# Minibinder substitutions against a DUF2071 domain-containing protein

A loop tryptophan marked one end of the binding site on this target, a DUF2071 domain-containing protein from the PVC group. From there, a largely hydrophobic surface ran across a helix to a neighbouring histidine and arginine.

Target sequence: MKNPHLFTMTERLLAARERPARKPVMYQRWEDLFFMHWECPVGLLQPLLPSGLTIDTYEGVAHIGIVGFQMRGVRPAGFPALPWLSAFNELNVRLYVRDASGEPGVYFLSLDCDRGPAVMLARSFFSLPYEFAKFTVRPGFQMNCVRNTQKQTASFSWQGMGSPKPSLPGSLEFHLVERYSFFTKHRNRLLRGQVYHSPYEICTAVVTQWSDLPLVWDGLPPIARSPDLVHCSRGVKVEAFGLVPAFE

Starting binder: MSEKIKKKMEELLEKVEKGEMSKDDINDAMAEIIEAAKGESAEDLKKIFDHLHKVFEVFDKLNS

The predicted pose of the binder on its target:
Amino acid sequence: MKNPHLFTMTERLLAARERPARKPVMYQRWEDLFFMHWECPVGLLQPLLPSGLTIDTYEGVAHIGIVGFQMRGVRPAGFPALPWLSAFNELNVRLYVRDASGEPGVYFLSLDCDRGPAVMLARSFFSLPYEFAKFTVRPGFQMNCVRNTQKQTASFSWQGMGSPKPSLPGSLEFHLVERYSFFTKHRNRLLRGQVYHSPYEICTAVVTQWSDLPLVWDGLPPIARSPDLVHCSRGVKVEAFGLVPAFE
Amino acid sequence: MSEKIKKKMEELLEKVEKGEMSKDDINDAMAEIIEAAKGESAEDLKKIFDHLHKVFEVFDKLNS
């Protein structure tokens, strides 16, 4: 049976891919991404959101994501190339949400980053919950992360299966990866940031190492099981845009 | 590096050390300093960012 809510949400997700008619404030490349997702009760996730946001479900099911990748070519508009800023690793924990207008996006619980200047830019201009962390990234799709306030290492190893291709609109993977807005709170106001990139080319991945520690670091109970879905992508070139008010 | 930027950074660190700033206050002050730093040399930008990194570390420690 078709879900009418799903068709409406798919149309909103497709519309959200449109490049804003504004100048970008940041240029980036996101490379060698993994997306690991667990099904999670709405009742556990909804209380984590600021007012004005609702958990965005797929066919009645909510998800939490851990996404890891390498940022490259990072440059704020109006600055010269800065080698000490331009490259770093990121591991983020995110929820899938919509604002009062129905605008789809992501709410980040945390973003671990191994480049101090990048943490500062993200906190200062995007009000994002970046954390200082240490990473080891090895050839063959392996990433280790430990947040500076923690002792135990989160370890991830994955291998893509088959040829990468764009996700099909209306699918679960499209709902999870094709997100172009993020939401944050600053001075008790809900704000929306936006990125623009080409659609991801993704494939399903097998996982040989995974960790739920980033969830635990953020105050969630451990899930203690392997991810329900794993995808990967080689990457995209990204423009990021300044924050605007969100609908509350 | 301009004296305006140096003064702003010194004032920010002093306020953070005294516990006088919220997370949103620090983020706004950092953004102001980084905007003012547009046009500085790459060398001076590194010094500015290194100083601001230390200020965030002090803030995180006091509010952890």
């Amino acid at each position: 049976m078709k879900n009418p809510h799903l068709f409406t949400m798919t149309e909103r997700l497709l519309a959200a891919r449109e490049r804003p008619a504004r100048k970008p404030v940041m240029y980036q490349r996101w490379e060698d991404l993994f997306f690991m997702h667990w099904e999670c009760p709405v009742g556990l996730l909804q209380p984590l959101l600021p007012s004005g946001l609702t958990i965005d479900t797929y066919e009645g099911v909510a998800h939490i994501g851990i996404v890891g990748f390498q940022m490259r070519g990072v440059r704020p508009a109006g600055f010269p190339a800065l080698p000490w800023l331009s490259a770093f690793n990121e591991l983020n924990v995110r929820l899938y949400v919509r604002d009062a207008s129905g605008e789809p996006g992501v709410y980040f619980l945390s973003l671990d980053c191994d480049r101090g200047p990048a943490v500062m830019l993200a906190r200062s201009f995007f009000s994002l919950p970046y954390e200082f962390a240490k990473f080891t990234v090895r050839p063959g799709f392996q990433m280790n992360c430990v947040r500076n306030t923690q002792k135990q290492t989160a370890s991830f190893s994955w291998q893509g299966m088959g040829s990468p291709k764009p996700s099909l609109p209306g699918s679960l993977e499209f709902h999870l990866v094709e997100r172009y807005s993020f939401f944050t709170k600053h001075r008790n106001r809900l704000l929306r940031g936006q990125v623009y990139h080409s659609p991801y080319e993704i494939c399903t991945a097998v996982v040989t190492q995974w960790s739920d520690l980033p969830l635990v670091w953020d105050g969630l109970p451990p899930i203690a099981r392997s991810p329900d879905l794993v995808h990967c992508s080689r990457g995209v070139k990204v423009e990021a845009f300044g924050l605007v008010p969100a609908f509350e | 590096m301009s004296e305006k930027i140096k003064k702003k950074m010194e004032e920010l660190l002093e306020k953070v050390e005294k516990g006088e700033m919220s997370k949103d206050d620090i983020n706004d002050a950092m953004a102001e300093i980084i905007e003012a730093a547009k046009g500085e040399s790459a060398e001076d930008l590194k010094k500015i960012f290194d100083h601001l990194h230390k200020v965030f570390e002090v803030f995180d420690k006091l509010n952890s």

The 64-residue binder faced the site with its second and third helices, and every residue numbered above 64 belongs to the target. All structures and effects on binding were computed predictions, not measurements. Each design was compared with the parent sequence, meaning the best one up to that point.

## D24S

With D24S, predicted binding suffered severely. Asp24, on binder helix 2, had hydrogen-bonded to the target's His186 and the backbone of Arg187. The serine design could not be placed reliably, suggesting that a short, neutral side chain could not replace the carboxylate.

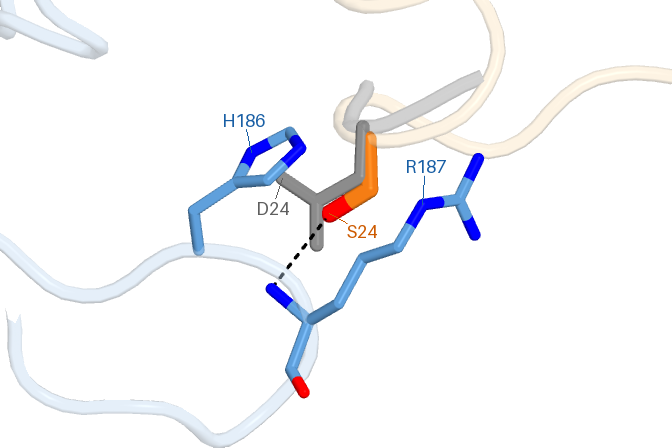
D24S is shown with the old side chain gray, the new one orange, and target His186 and Arg187 blue. In every panel, a dashed line is a polar contact in that particular model; the discussion ignores those that don't recur across predictions.

## L45F and H53Y

With L45F and H53Y, the modelled complex seemed far more loosely bound. The binder shifted: on helix 3, position 45 left the target's Phe79, Pro80, Leu82 and Trp84 for Met120, while position 53 left Gly116 and Phe132 for Phe79 and Leu82. Either larger side chain may have forced the move.

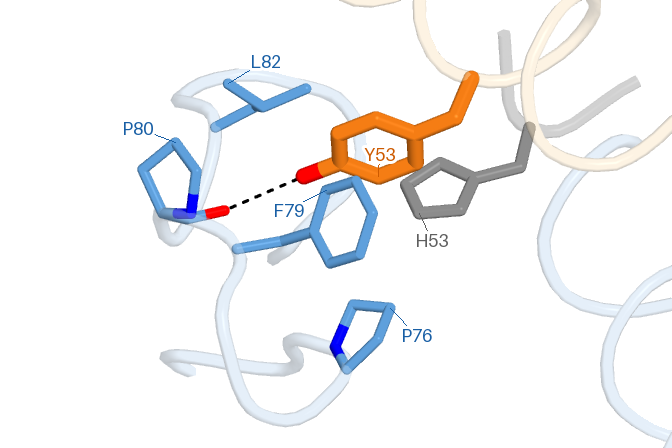
H53Y is shown near target Phe79, Pro80 and Leu82, with the old binder laid onto the new pose.

## M30I

Taken alone, M30I was predicted to tighten binding. Met30 on helix 2 had only grazed the target's Ser124, whereas isoleucine rested against both Met120 and Ser124. Its branched shape probably fitted the target helix more snugly. M30I was carried forward.

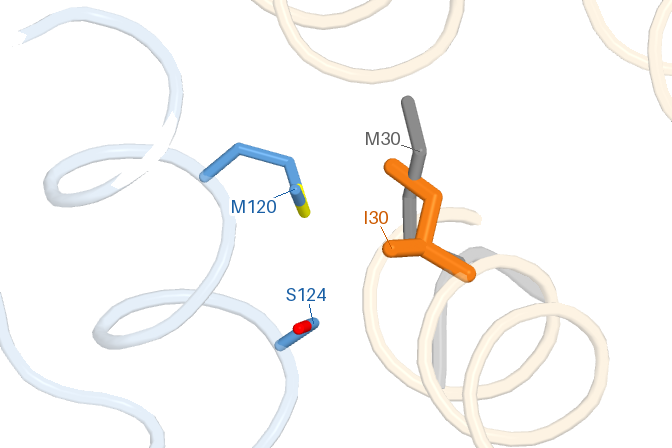
M30I is shown beside target Met120 and Ser124.

## A31R and I34M

Making A31R and I34M was expected to improve binding. On helix 2, Arg31 kept alanine's contacts with target Ser124 and Phe125 and added hydrogen bonds to His186 and the Ser124 backbone. Met34 retained Phe79 and Phe125 but lost Met120. Arginine's reach offered a plausible explanation, though neither substitution was tested alone. Both joined the parent sequence.

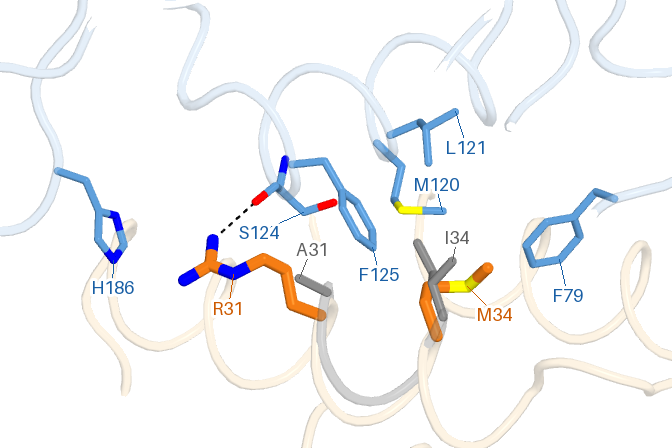
A31R and I34M are shown with target Phe79, Met120, Ser124, Phe125 and His186.

## K46V and D60Q

For K46V and D60Q, computed binding fell sharply. On helix 3, Val46 still touched the target's Trp84, but neutral Gln60 gave up aspartate's salt bridge to Arg123. Hydrogen bonds from binder Asp24 and Arg31 to His186 also disappeared. The lost charge pair may have mattered, but the substitutions were not separated.

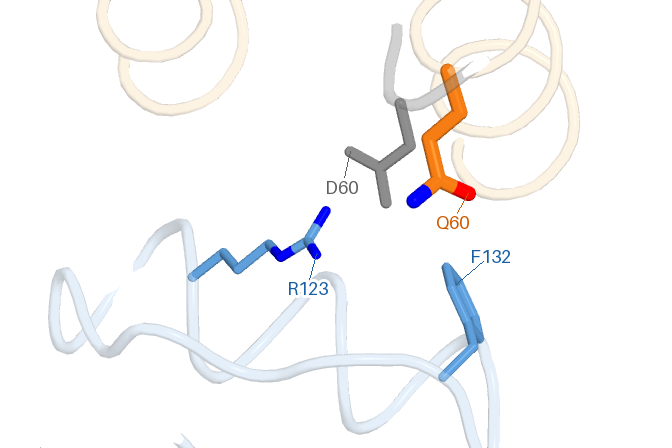
D60Q is shown with target Arg123 and Phe132.

## V55T

With V55T, the predicted complex seemed looser. Neither residue at this helix 3 position made lasting contact with the target, yet binder Arg31, Leu45 and Phe56 all lost contacts. Any effect was presumably indirect, perhaps from a hydroxyl disturbing the binder's own packing.

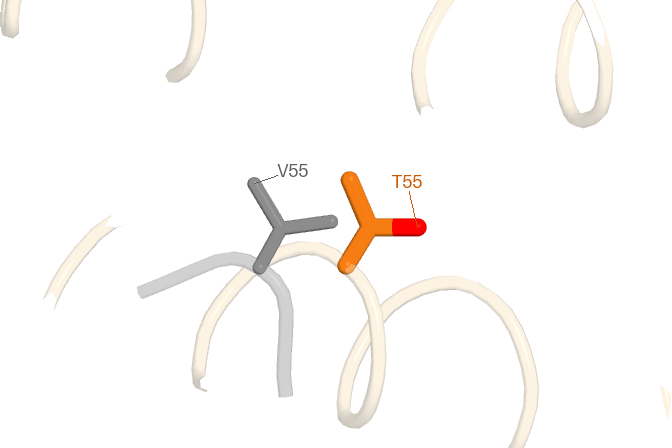
V55T is shown with no target residue close enough to draw.

## L52V

On its own, L52V was predicted to bind much less tightly than the parent sequence. Valine still met the target's Met120 from helix 3, although binder Glu57 lost Phe132. The contacts hardly explained so large a drop; the shorter side chain may have left a gap.

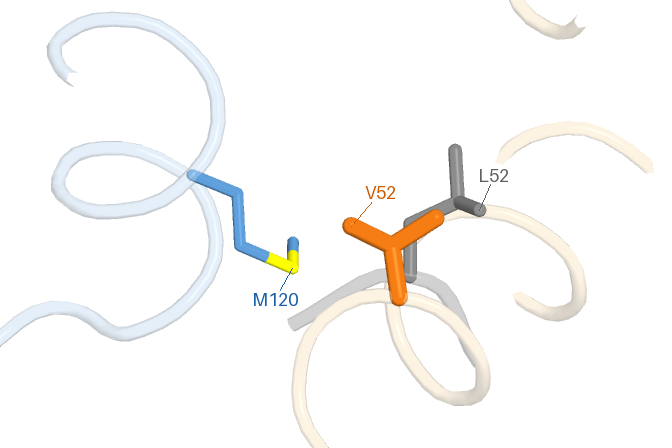
L52V is shown against target Met120.

## L45M and L52V

Introducing L45M and L52V was expected to compromise binding badly. Leu45 had nestled against target Phe79, Leu82 and Trp84, while Met45 found no stable partner. Val52 kept Met120. Because L52V alone had already been very costly, methionine's share remained unclear.

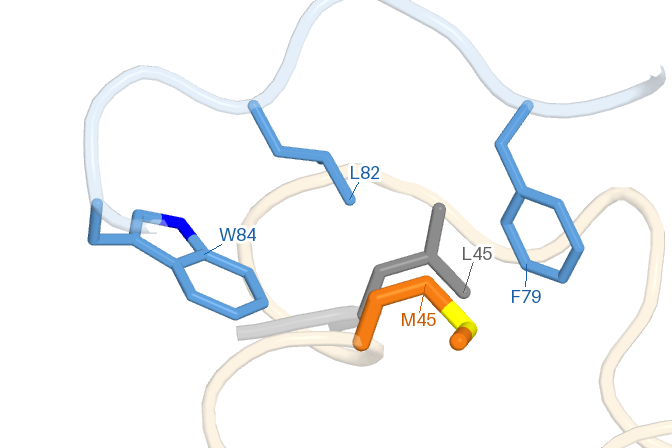
L45M is shown with target Phe79, Leu82 and Trp84.

## N27Q and M34I

With N27Q and M34I, predicted binding improved. On helix 2, Gln27 preserved asparagine's hydrogen bond to the target's Arg123 backbone and added others to Ser127 and His186, probably through its extra length. Restoring Ile34 recovered contact with Met120. Either could have helped, and both were carried forward.

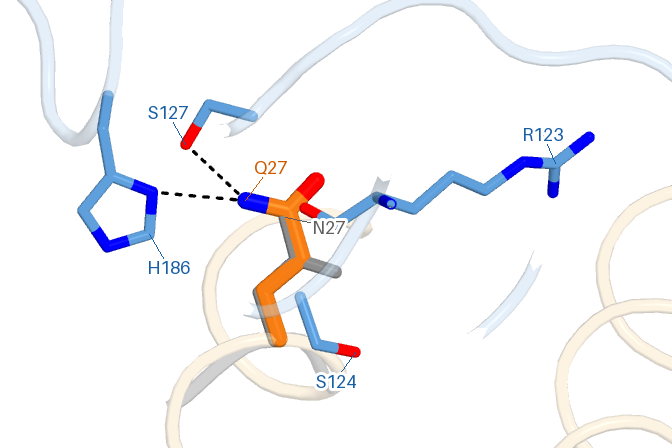
N27Q is shown with target Arg123, Ser124, Ser127 and His186.

## I30W and I34W

With I30W and I34W, the modelled complex seemed much more weakly held. The isoleucines had together covered target Phe79, Met120, Ser124 and Phe125. No dependable arrangement emerged with tryptophans, whose rings were probably too bulky for that space.

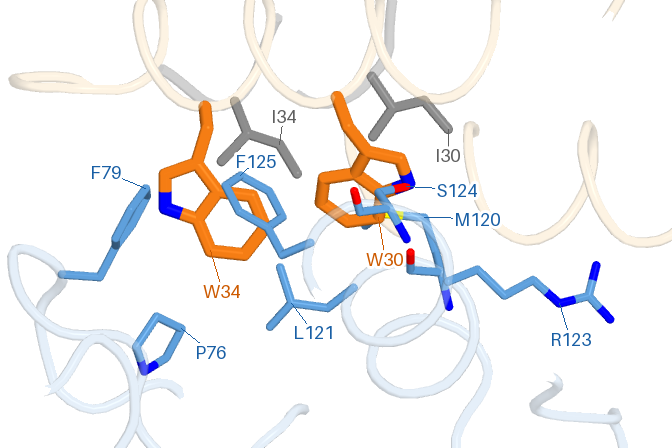
I30W and I34W are laid onto the earlier pose near target Phe79, Met120, Ser124 and Phe125.

## Q27N and A37S

The design carrying Q27N and A37S was predicted to bind less tightly than the parent sequence. Asn27 still touched target Arg123 and Ser124 but lacked glutamine's hydrogen bonds. Further along helix 2, Ser37 brushed Phe79, where alanine had made no steady contact. This fitted a preference for the longer amide without isolating it.

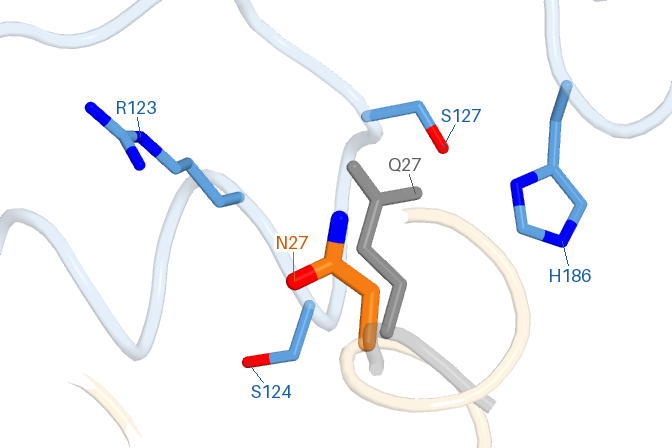
Q27N is shown with target Arg123, Ser124, Ser127 and His186.

## D24Q and K46M

Making D24Q and K46M was expected to weaken binding greatly. Asp24 had engaged target His186 and Arg187, and Lys46 had lain against Trp84, but this design had no trustworthy placement. The resemblance to D24S pointed to the missing aspartate, though K46M could have contributed.

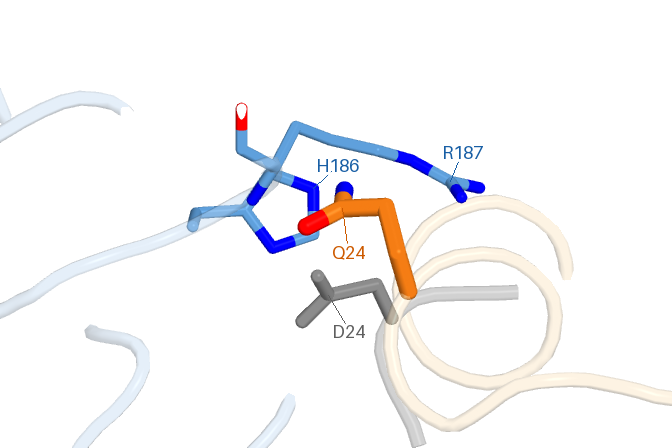
D24Q is laid onto the earlier pose beside target His186 and Arg187.

## K4E and E57Q

As for K4E and E57Q, computed binding was essentially unaffected. Position 4 on helix 1 had no regular target partner with either charge, and Gln57 on helix 3 leaned on target Phe132 as glutamate had. That contact apparently needed no charge. Neither substitution was kept.

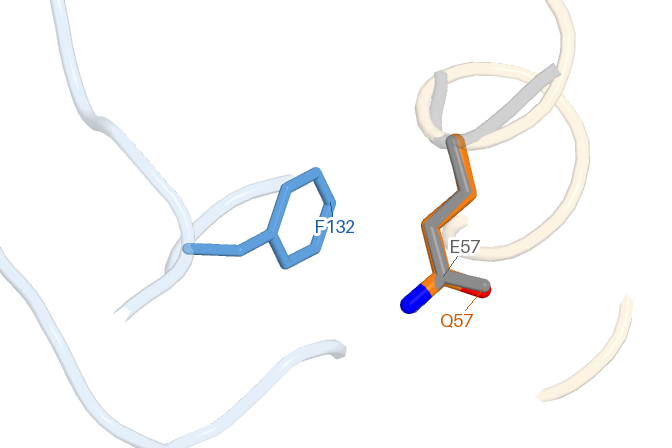
E57Q is shown beside target Phe132.

## D25Q

With D25Q, the predicted complex seemed more loosely bound. Asp25 on helix 2 had formed a salt bridge with target Arg187, which glutamine scarcely reached. Binder Gln27 also stopped packing against His186. The negative charge probably helped secure this end of the interface.

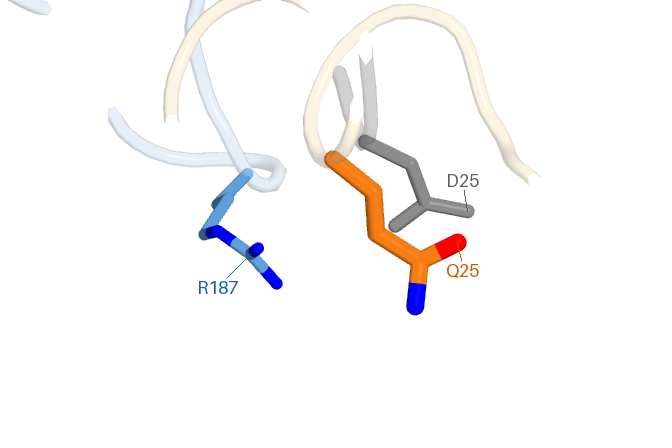
D25Q is shown beside target Arg187.

## I34W

Taken alone, I34W was predicted to bind far less tightly than the parent sequence. Tryptophan kept target Phe79 and Phe125 but lost Met120, while binder Arg31 lost its packing against Ser124 and Phe49 lost Leu121. The large ring may have wedged the surfaces apart.

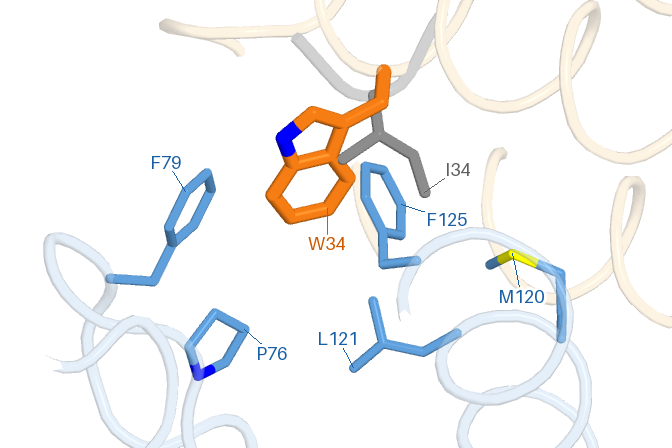
I34W is shown with target Phe79, Met120, Leu121 and Phe125.

## E35Q and F56P

Introducing E35Q and F56P was expected to damage binding severely. Glu35 on helix 2 had only skimmed target Phe125, whereas Phe56 had pressed against Met120, Arg123 and Phe132. The new binder's position was uncertain. Proline removed an aromatic ring and probably disrupted helix 3, though it was not tested alone.

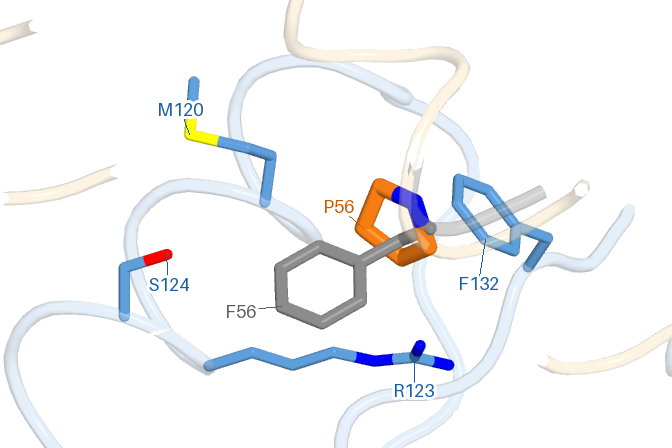
F56P is laid onto the earlier pose near target Met120, Arg123 and Phe132.

## I34W and H53M

With I34W and H53M, predicted binding suffered. Trp34 again lost target Met120, and Met53 kept Gly116 and Pro117 while trading Met120 for Phe132. The decline was milder than with I34W alone, so flexible methionine may have partly compensated.

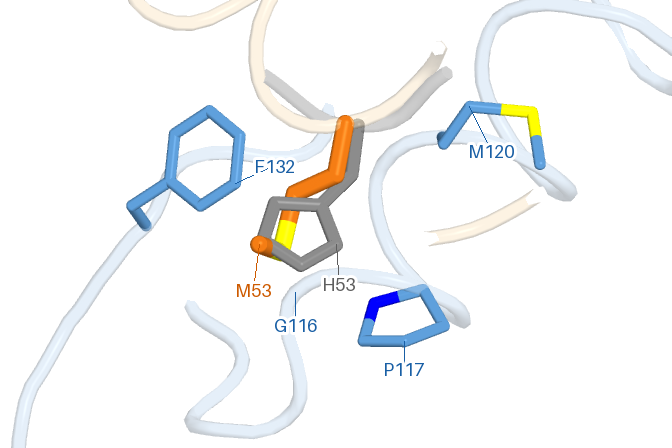
H53M is shown with target Gly116, Pro117, Met120 and Phe132.

## D25A

With D25A, the modelled complex seemed less tightly bound. Alanine could not keep the salt bridge to target Arg187, and binder Gln27 and Phe56 lost some packing. Since glutamine had fared similarly, charge appeared to matter more than size here.

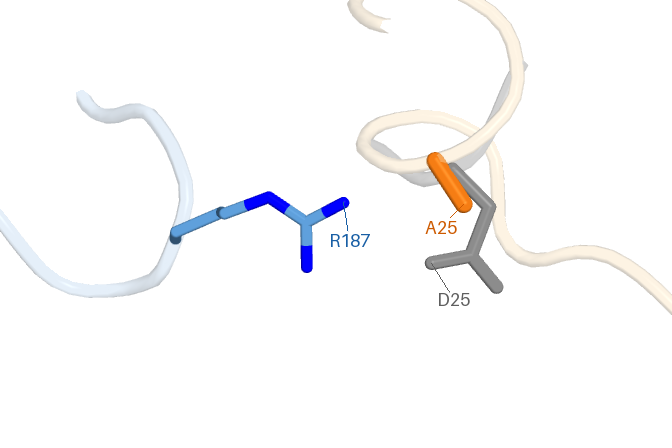
D25A is shown beside target Arg187.

## M30I, A31R and N27Q together

The best design overall came from the N27Q and M34I step and differed from the start by N27Q, M30I and A31R. Its interface was confidently modelled, and its predicted binding was far better than the starting binder's.

Final sequence: MSEKIKKKMEELLEKVEKGEMSKDDIQDAIREIIEAAKGESAEDLKKIFDHLHKVFEVFDKLNS

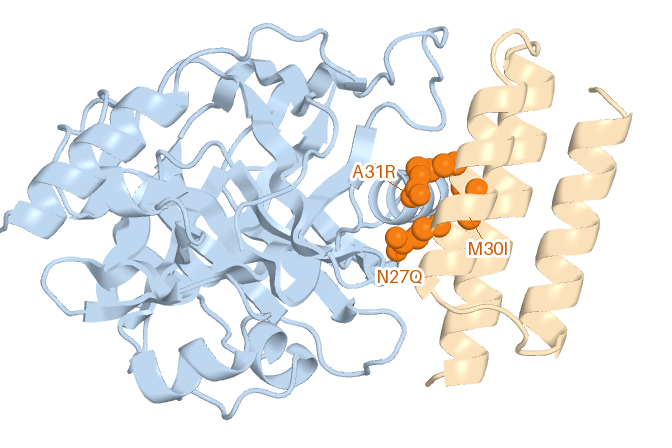
The whole final complex is shown with the target pale blue, the binder pale orange, and the N27Q, M30I and A31R side chains as orange spheres.

At the target's polar end, the predictions favored binder Asp24, Asp25 and Asp28 facing His186 and Arg187. Nearby, they favored designs with long hydrogen-bonding side chains, Gln27 and Arg31, linking His186 to the backbone of the target helix, although each arrived alongside another substitution.

Across the hydrophobic surface, they favored isoleucine at binder position 30, a medium aliphatic residue at 34 and leucine at 52, gathered around target Met120. Binder Leu45 and Phe49 covered the Trp84 region, Phe56 reached Phe132, and Asp60 paired with Arg123, though these roles were not tested singly.

The predictions argued against neutralizing the acids that faced target arginines, placing tryptophan at 34, shortening Leu52, making Val55 polar and, probably, putting proline in helix 3.